# Substitutions in an antibody Fv designed against a methyltransferase

The target was an S-adenosyl-L-methionine methyltransferase from Hyphomicrobiales. Its site spanned helices, strands and loops, mixing hydrophobic patches with charged side chains.

Target sequence: MSRLDSFIRRMSAQRDLLDHAAGLVDGVAGPVIELGLGSGRTYDHLKARLPGREVFVFDTLFSTVAIDQLPDREHMVLGDIRDTLPFCLPRIKLPAALLHNDIGAGDDTVNAATEAWLAPIVPGLMAPGGLVVTSFTMDLPGYELLDVPASIPAGRYYLYRAPV

Starting Fv: VH: EVQLVESGGGLVQPGGSLRLSCAASGFTFRISTMNWVRQAPGKGLEWVGQIRSEFSGYTTHYAESVKGRFTISRDDSKNSLYLQMNSLKTEDTAVYYCARFDPLFPGLEYWGQGTTVTVSS VL: DIVMTQTPLSLSVTPGQPASISCKSSQSLLNSYGINLLNWVLQKPGQSPQRLIYEASYRDSGVPDRFSGSGSGTDFTLKISRVEAEDVGVYYCMQVNLPYTFGQGTKLEIK

Computed backbone of the complex, before any changes:
């Protein structure tokens, strides 16, 4: 399997999960939180799939990655996510209907360190019945781990629902 | 109303030590990055250092001029920020302000009233 | 450390007249998101500092619209369209990359 084939499969799985989550989030009020902009591909997709919702992107103050799809300033929350995310509710105005964690690495040690500080923050930000999409498991007390679409390899992506 | 109230300033001889406190109210202190900034008499503002929230493991950063001599700490249960100053020099004579970092629009949004430290023989 | 250089270091302005303060940084403050990481801070006589402008051009809450910030990259300007008596004090530019650094300050006086 080529590096290109591997990339296409990962992107297709991510798109399929976001599409699935977009369907499940119908009827839950609130904005979308996108953790990590990257080049802006998932931001662009979330805007297309959830056109009536504000999408707020959280990323560091500086990026070394070329950005293809840049949000307007009102929808960029820039700084260390450990500082910005816990304080964000006044900025995003409502608890989030959907949080997409796109800051996962290909390194389980790095992801475990990220989970340790991220998981405690997330429940205070979510609307009842809201969804968390993430590339690594998170300890979210009272959340339900949902099945992901069959096209997604086991252990690749995870979907949680906040309690109502 | 956000309030930051510094205390603990005073007169100290070179080589001495002093501990400053900043009492915070009107915001969620526990999640906030907190800073010390100083101003020598008749001079401009100089950033001293910061301490981040528990989510960053209380990481600290210092200006080069104070590294190894000053230590920033916090007590989230008391909504309090501290500056331990050791090996004080006459150049450390200043008004010391605590300030809250604005996580949404980077910068120092709220400042205290300041406390005066005088390092003199 | 990023060096911040202000000019002039002092101004004396007749009430109702404009004032302009320049701030130059030794490195670009424009990030990859197109945002300039530059604050303006005012210290009135006998008072603690207060933030006026964030991100080079956005007024903080309660700041009168006679204050405006502009510029990008390494060159920034604070303008006061009509100076009032309460505008006296020392104006600092501040950059927000660790370690944070300030310009020398510009003292504004009424004449």

Every structure and outcome here reflects a computed prediction of the interface, not a laboratory measurement. Binder residues are marked HC (heavy chain) or LC (light chain) and numbered sequentially along each chain; unmarked residues belong to the target.

Initially, HC Arg52 formed salt bridges with Asp80 and Asp83, while CDR-H1 and CDR-H3 flanked Phe87. LC Tyr33 nestled among hydrophobic target residues, and LC Glu55 paired with Arg73. Each mutant was built on, and compared with, the best design so far.

## HC R52K, HC S56Q and LC E55Y

These substitutions in CDR-H2 and CDR-L2 were predicted to be very harmful and were dropped. No reliable pose emerged. Lysine may have bridged the two target aspartates less well than arginine's broad guanidinium group, and tyrosine removed the charge facing Arg73, but their effects could not be separated.

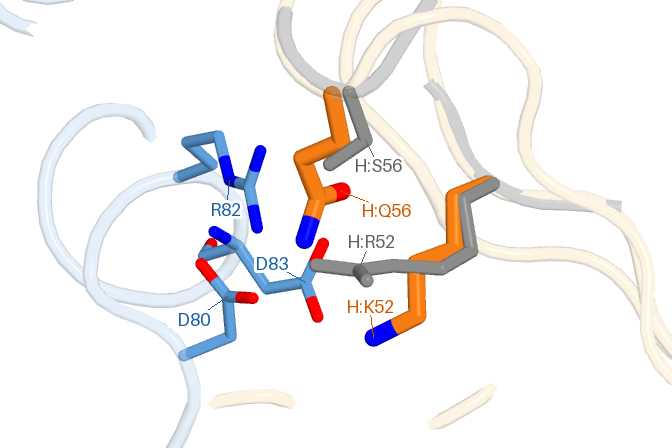
HC R52K and S56Q are overlaid on the earlier pose near Asp80, Arg82 and Asp83, with old side chains gray, new ones orange and target residues blue. Only one of the repeated predictions is pictured each time, with dashes for its possible hydrogen bonds; the description keeps to bonds found in a majority of the models.

## HC I31L, F55L and F105Y

One substitution in each HC loop was, in combination, expected to help, and all three were kept. HC Leu31 retained Phe87 but left Pro86, and HC Leu55 traded Pro86 for Arg82 and Trp117 while keeping Ile121. HC Tyr105 gave up Arg73 but hydrogen-bonded to Arg91, plausibly through its added hydroxyl. No single change could yet be credited.

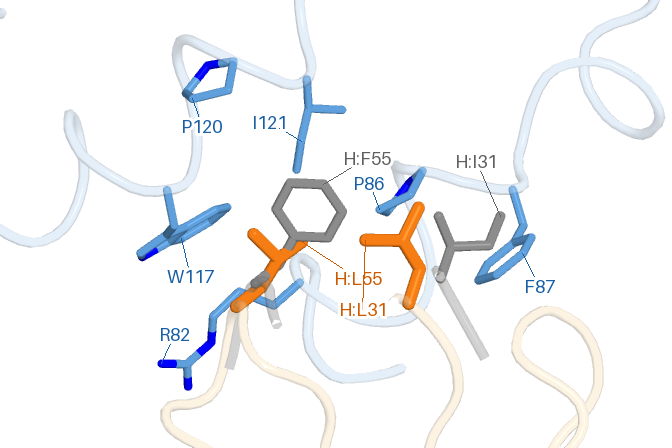
HC F55L and I31L appear with Arg82, Pro86, Phe87, Trp117, Pro120 and Ile121.

## HC S53H, HC L104W and LC Y33F

This combination was expected to hurt badly and was discarded. The Fv could not be placed with confidence. Phenylalanine lacked the hydroxyl with which LC Tyr33 had bonded to Asp59, and the larger HC side chains may have crowded Asp83 and Phe87.

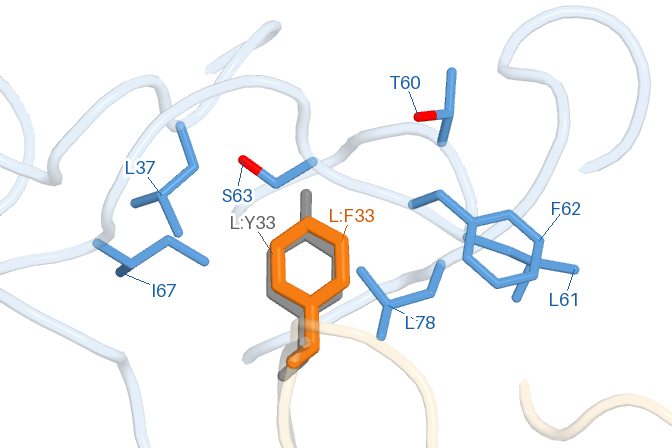
LC Y33F is shown among target Leu37, Thr60, Leu61, Phe62, Ser63, Ile67 and Leu78.

## HC L31V, LC N31S and LC S32M

Predicted to be very harmful, these changes were left behind. The shorter LC Ser31 lost the hydrogen bond to the Leu61 backbone and the contact with Phe62. LC Met32 rested against Leu61 and Ser63 but lost the bond to the Ser63 backbone. The HC Tyr105 bond to Arg91 also vanished, suggesting that added packing could not replace these polar links.

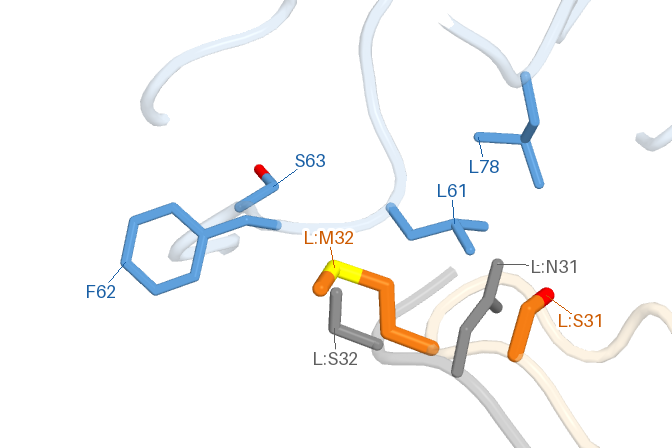
LC S32M and N31S appear beside Leu61, Phe62, Ser63 and Leu78.

## HC L31G, R52Q and P106T

These substitutions were expected to hurt severely and were rejected. The prediction settled on no dependable pose. Glycine removed a side chain that had lain against Phe87, and neutral glutamine could not form the salt bridges of HC Arg52; either loss may have mattered.

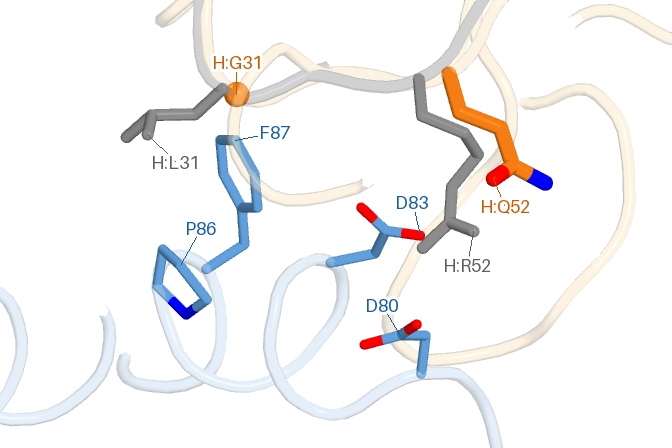
HC R52Q and L31G are drawn with Asp80, Asp83, Pro86 and Phe87.

## HC R52I, S56Q and Y105Q

The trio was predicted to be highly harmful and was not kept. Again the pose was uncertain. Isoleucine offered the aspartates no charge, and glutamine removed the ring against Arg91. Every mutant replacing HC Arg52 fared poorly, though none changed it alone.

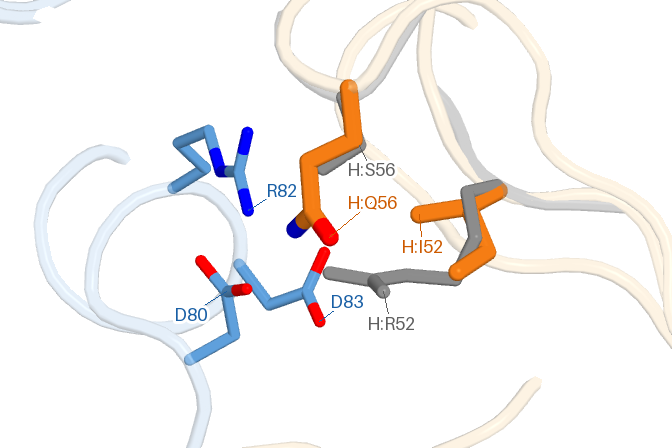
HC S56Q and R52I are overlaid on the earlier pose beside Asp80, Arg82 and Asp83.

## HC F101Q

This CDR-H3 substitution was predicted to be helpful and was carried forward. Neither side chain touched the target consistently, but HC Leu104 gained contact with Thr84. The benefit may therefore have come indirectly, through the loop's shape.

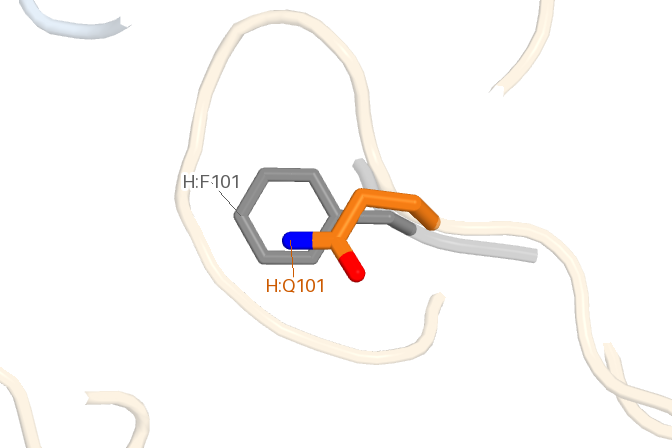
HC F101Q is shown with no target residue close enough to draw.

## HC R30S

This CDR-H1 substitution was predicted to be harmless but offered no clear gain, so it was not adopted. Neither arginine nor serine made lasting contact with the target, which fitted the result.

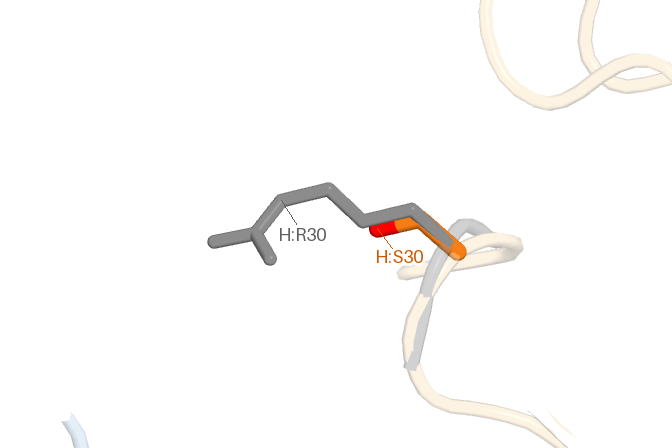
HC R30S is shown without any nearby target residue.

## LC Y33T, L37Q and Y58A

Together these were expected to hurt and were set aside. LC Thr33 kept only Phe62 of tyrosine's many partners and lost the Asp59 hydrogen bond. LC Gln37 left Leu61, LC Ala58 no longer reached Arg73, and LC Asn31 lost its backbone bond. Smaller or more polar side chains apparently covered this largely hydrophobic surface poorly.

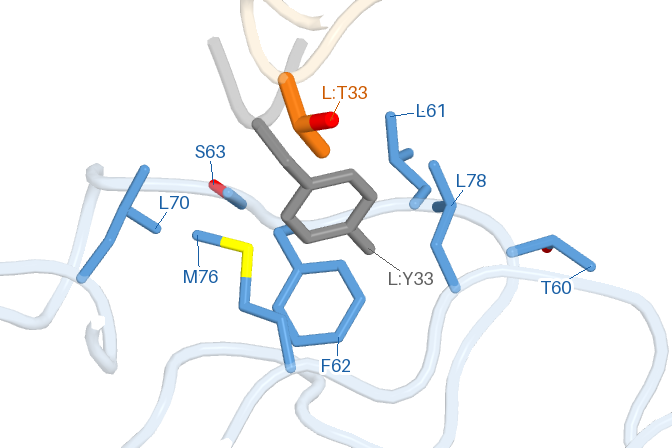
LC Y33T appears with Thr60, Leu61, Phe62, Ser63, Leu70, Met76 and Leu78.

## HC L104S, HC Y105N and LC I35T

This set was predicted to be very harmful and went no further. No convincing complex was modelled. The original side chains had covered Thr84, Phe87, Arg91, Arg73 and Leu78, so three small polar replacements probably removed too much packing.

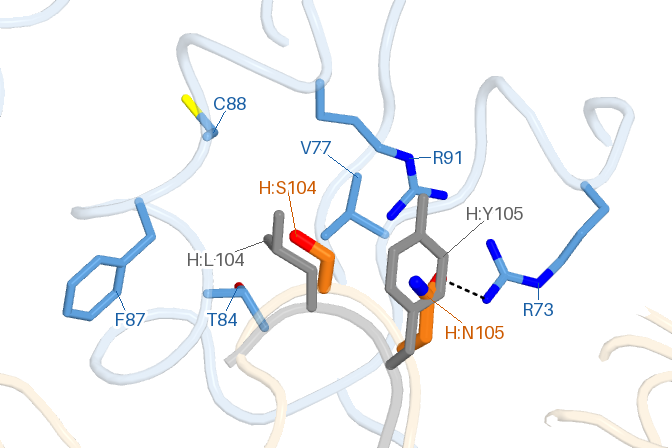
HC L104S and Y105N are shown near Arg73, Val77, Thr84, Phe87, Cys88 and Arg91.

## HC L31I, HC Y105F and LC L37A

Two reversions and a truncation were expected to hurt greatly and were dropped. HC Ile31 still met Phe87, but HC Phe105 lay against Arg91 without a hydrogen bond. LC Ala37 lost Leu61, and LC Asn31 lost Phe62, so the damage plausibly involved both chains.

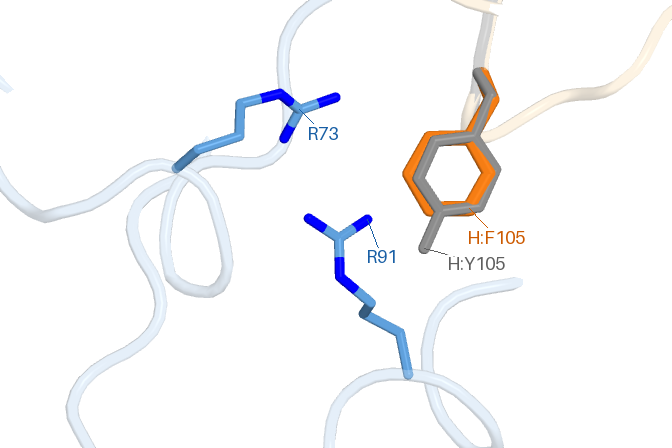
HC Y105F is drawn beside Arg73 and Arg91.

## HC R30S, T33V and E109L

These were predicted to be helpful, and the mutant became the best design so far. HC Val33 settled against Asp83, which threonine had only grazed, while HC Ser30 and HC Leu109 made no steady contact. HC Leu104 exchanged its packing on Thr84 and Phe87 for a backbone hydrogen bond to Arg91; HC Pro106 gained Leu78 and LC Ser32 gained Phe62. Since HC R30S alone had been neutral, the other two were the likelier contributors.

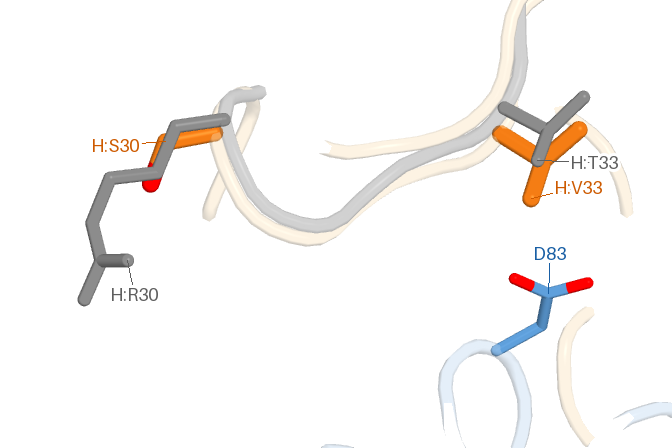
HC T33V and R30S are shown with Asp83.

## HC L104W

Tryptophan here was expected to hurt, so leucine stayed. The indole touched Phe87, Pro90 and Arg91 and bonded to the Phe87 backbone. However, the backbone bond to Arg91 disappeared, as did the newly gained Leu78 and Phe62 contacts. The bulky ring may have improved its local fit at the expense of the wider interface.

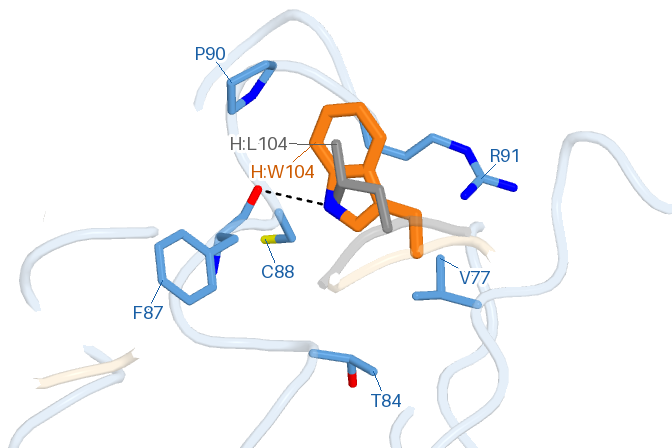
HC L104W appears among Val77, Thr84, Phe87, Cys88, Pro90 and Arg91.

## HC Y105F

On its own, this reversion was predicted to be harmful, and tyrosine was retained. Phenylalanine preserved the packing against Arg91 but not the hydrogen bond, and the HC Pro106 contact with Leu78 and the LC Ser32 contact with Phe62 lapsed. Because only a hydroxyl was removed, this mutant isolated that group's predicted value.

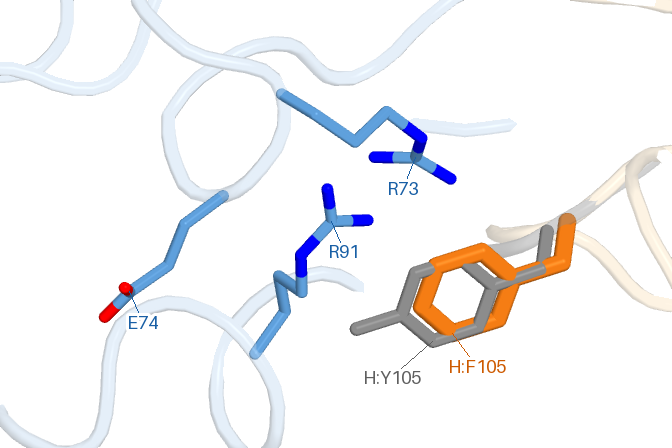
HC Y105F is shown with Arg73, Glu74 and Arg91.

## LC Y58E

This CDR-L2 substitution was expected to make little difference and was not taken up. Glutamate stayed against Arg73 and replaced tyrosine's hydrogen bond with a salt bridge. The exchange seemed roughly even, perhaps because stripping water from a charge offset the attraction.

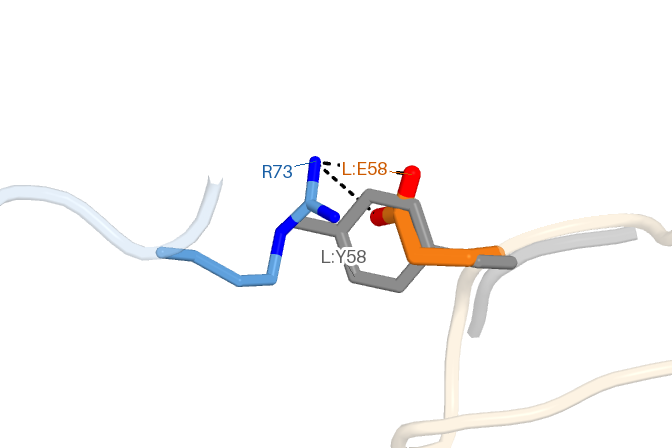
LC Y58E is drawn next to Arg73.

## HC R100M, P103S and Y105L

These CDR-H3 changes were predicted to be strongly harmful and were discarded. HC Leu105 lost the hydrogen bond and only brushed Arg91, while HC Met100 lost arginine's marginal contact with Phe87. HC Ser103 still met Phe87, though removing proline may have loosened the loop.

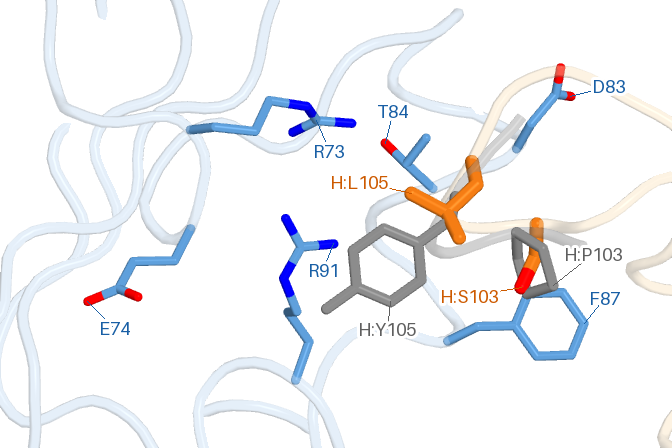
HC P103S and Y105L appear with Arg73, Glu74, Asp83, Thr84, Phe87 and Arg91.

## HC P103T, L104I and P106M

This combination was expected to hurt substantially and was rejected. HC Thr103 kept Phe87, HC Ile104 touched Arg91 without the backbone bond, and HC Met106 met Leu61 instead of Leu78. Replacing both prolines may have cost CDR-H3 its shape.

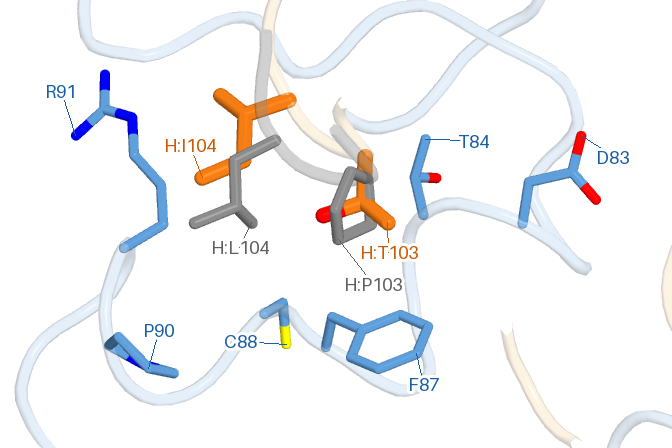
HC P103T and L104I are shown near Asp83, Thr84, Phe87, Cys88, Pro90 and Arg91.

## The final design and the target's preferences

The overall best carried HC R30S, I31L, T33V, F55L, F101Q, F105Y and E109L, with the LC unchanged. Relative to the start, these were expected to help greatly.

Final Fv: VH: EVQLVESGGGLVQPGGSLRLSCAASGFTFSLSVMNWVRQAPGKGLEWVGQIRSELSGYTTHYAESVKGRFTISRDDSKNSLYLQMNSLKTEDTAVYYCARQDPLYPGLLYWGQGTTVTVSS VL: DIVMTQTPLSLSVTPGQPASISCKSSQSLLNSYGINLLNWVLQKPGQSPQRLIYEASYRDSGVPDRFSGSGSGTDFTLKISRVEAEDVGVYYCMQVNLPYTFGQGTKLEIK

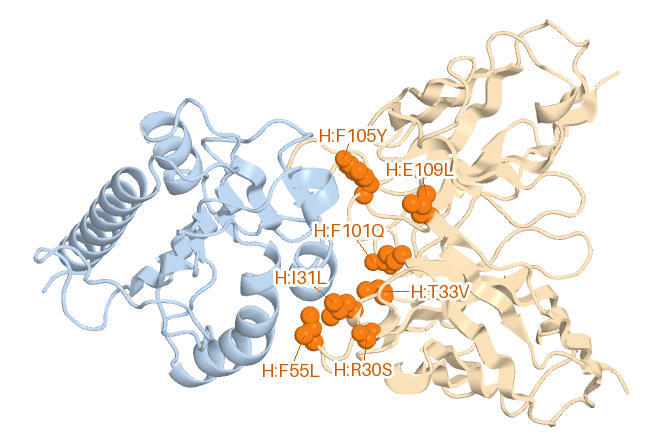
The whole complex shows the target in pale blue, the binder in pale orange and the side chains changed from the start as orange spheres.

On the HC, the predictions favored tyrosine at 105, packing against and hydrogen-bonding to Arg91, leucine over tryptophan at 104, and glutamine over phenylalanine at 101. Single substitutions supported each choice.

Evidence from combined substitutions was less direct. It favored HC Arg52 facing Asp80 and Asp83, aliphatic side chains at HC 31, 33 and 55, and prolines at HC 103 and 106. It also favored LC Tyr33 filling the hydrophobic patch while bonding to Asp59, LC Asn31 and LC Ser32 bonding to the target backbone, and hydrophobic LC Ile35 and LC Leu37 alongside. Arg73 was served by LC Glu55, with either tyrosine or glutamate at LC 58.

The predictions argued against removing these polar links, shrinking the hydrophobic side chains that covered the site, or adding bulk merely to gain contacts.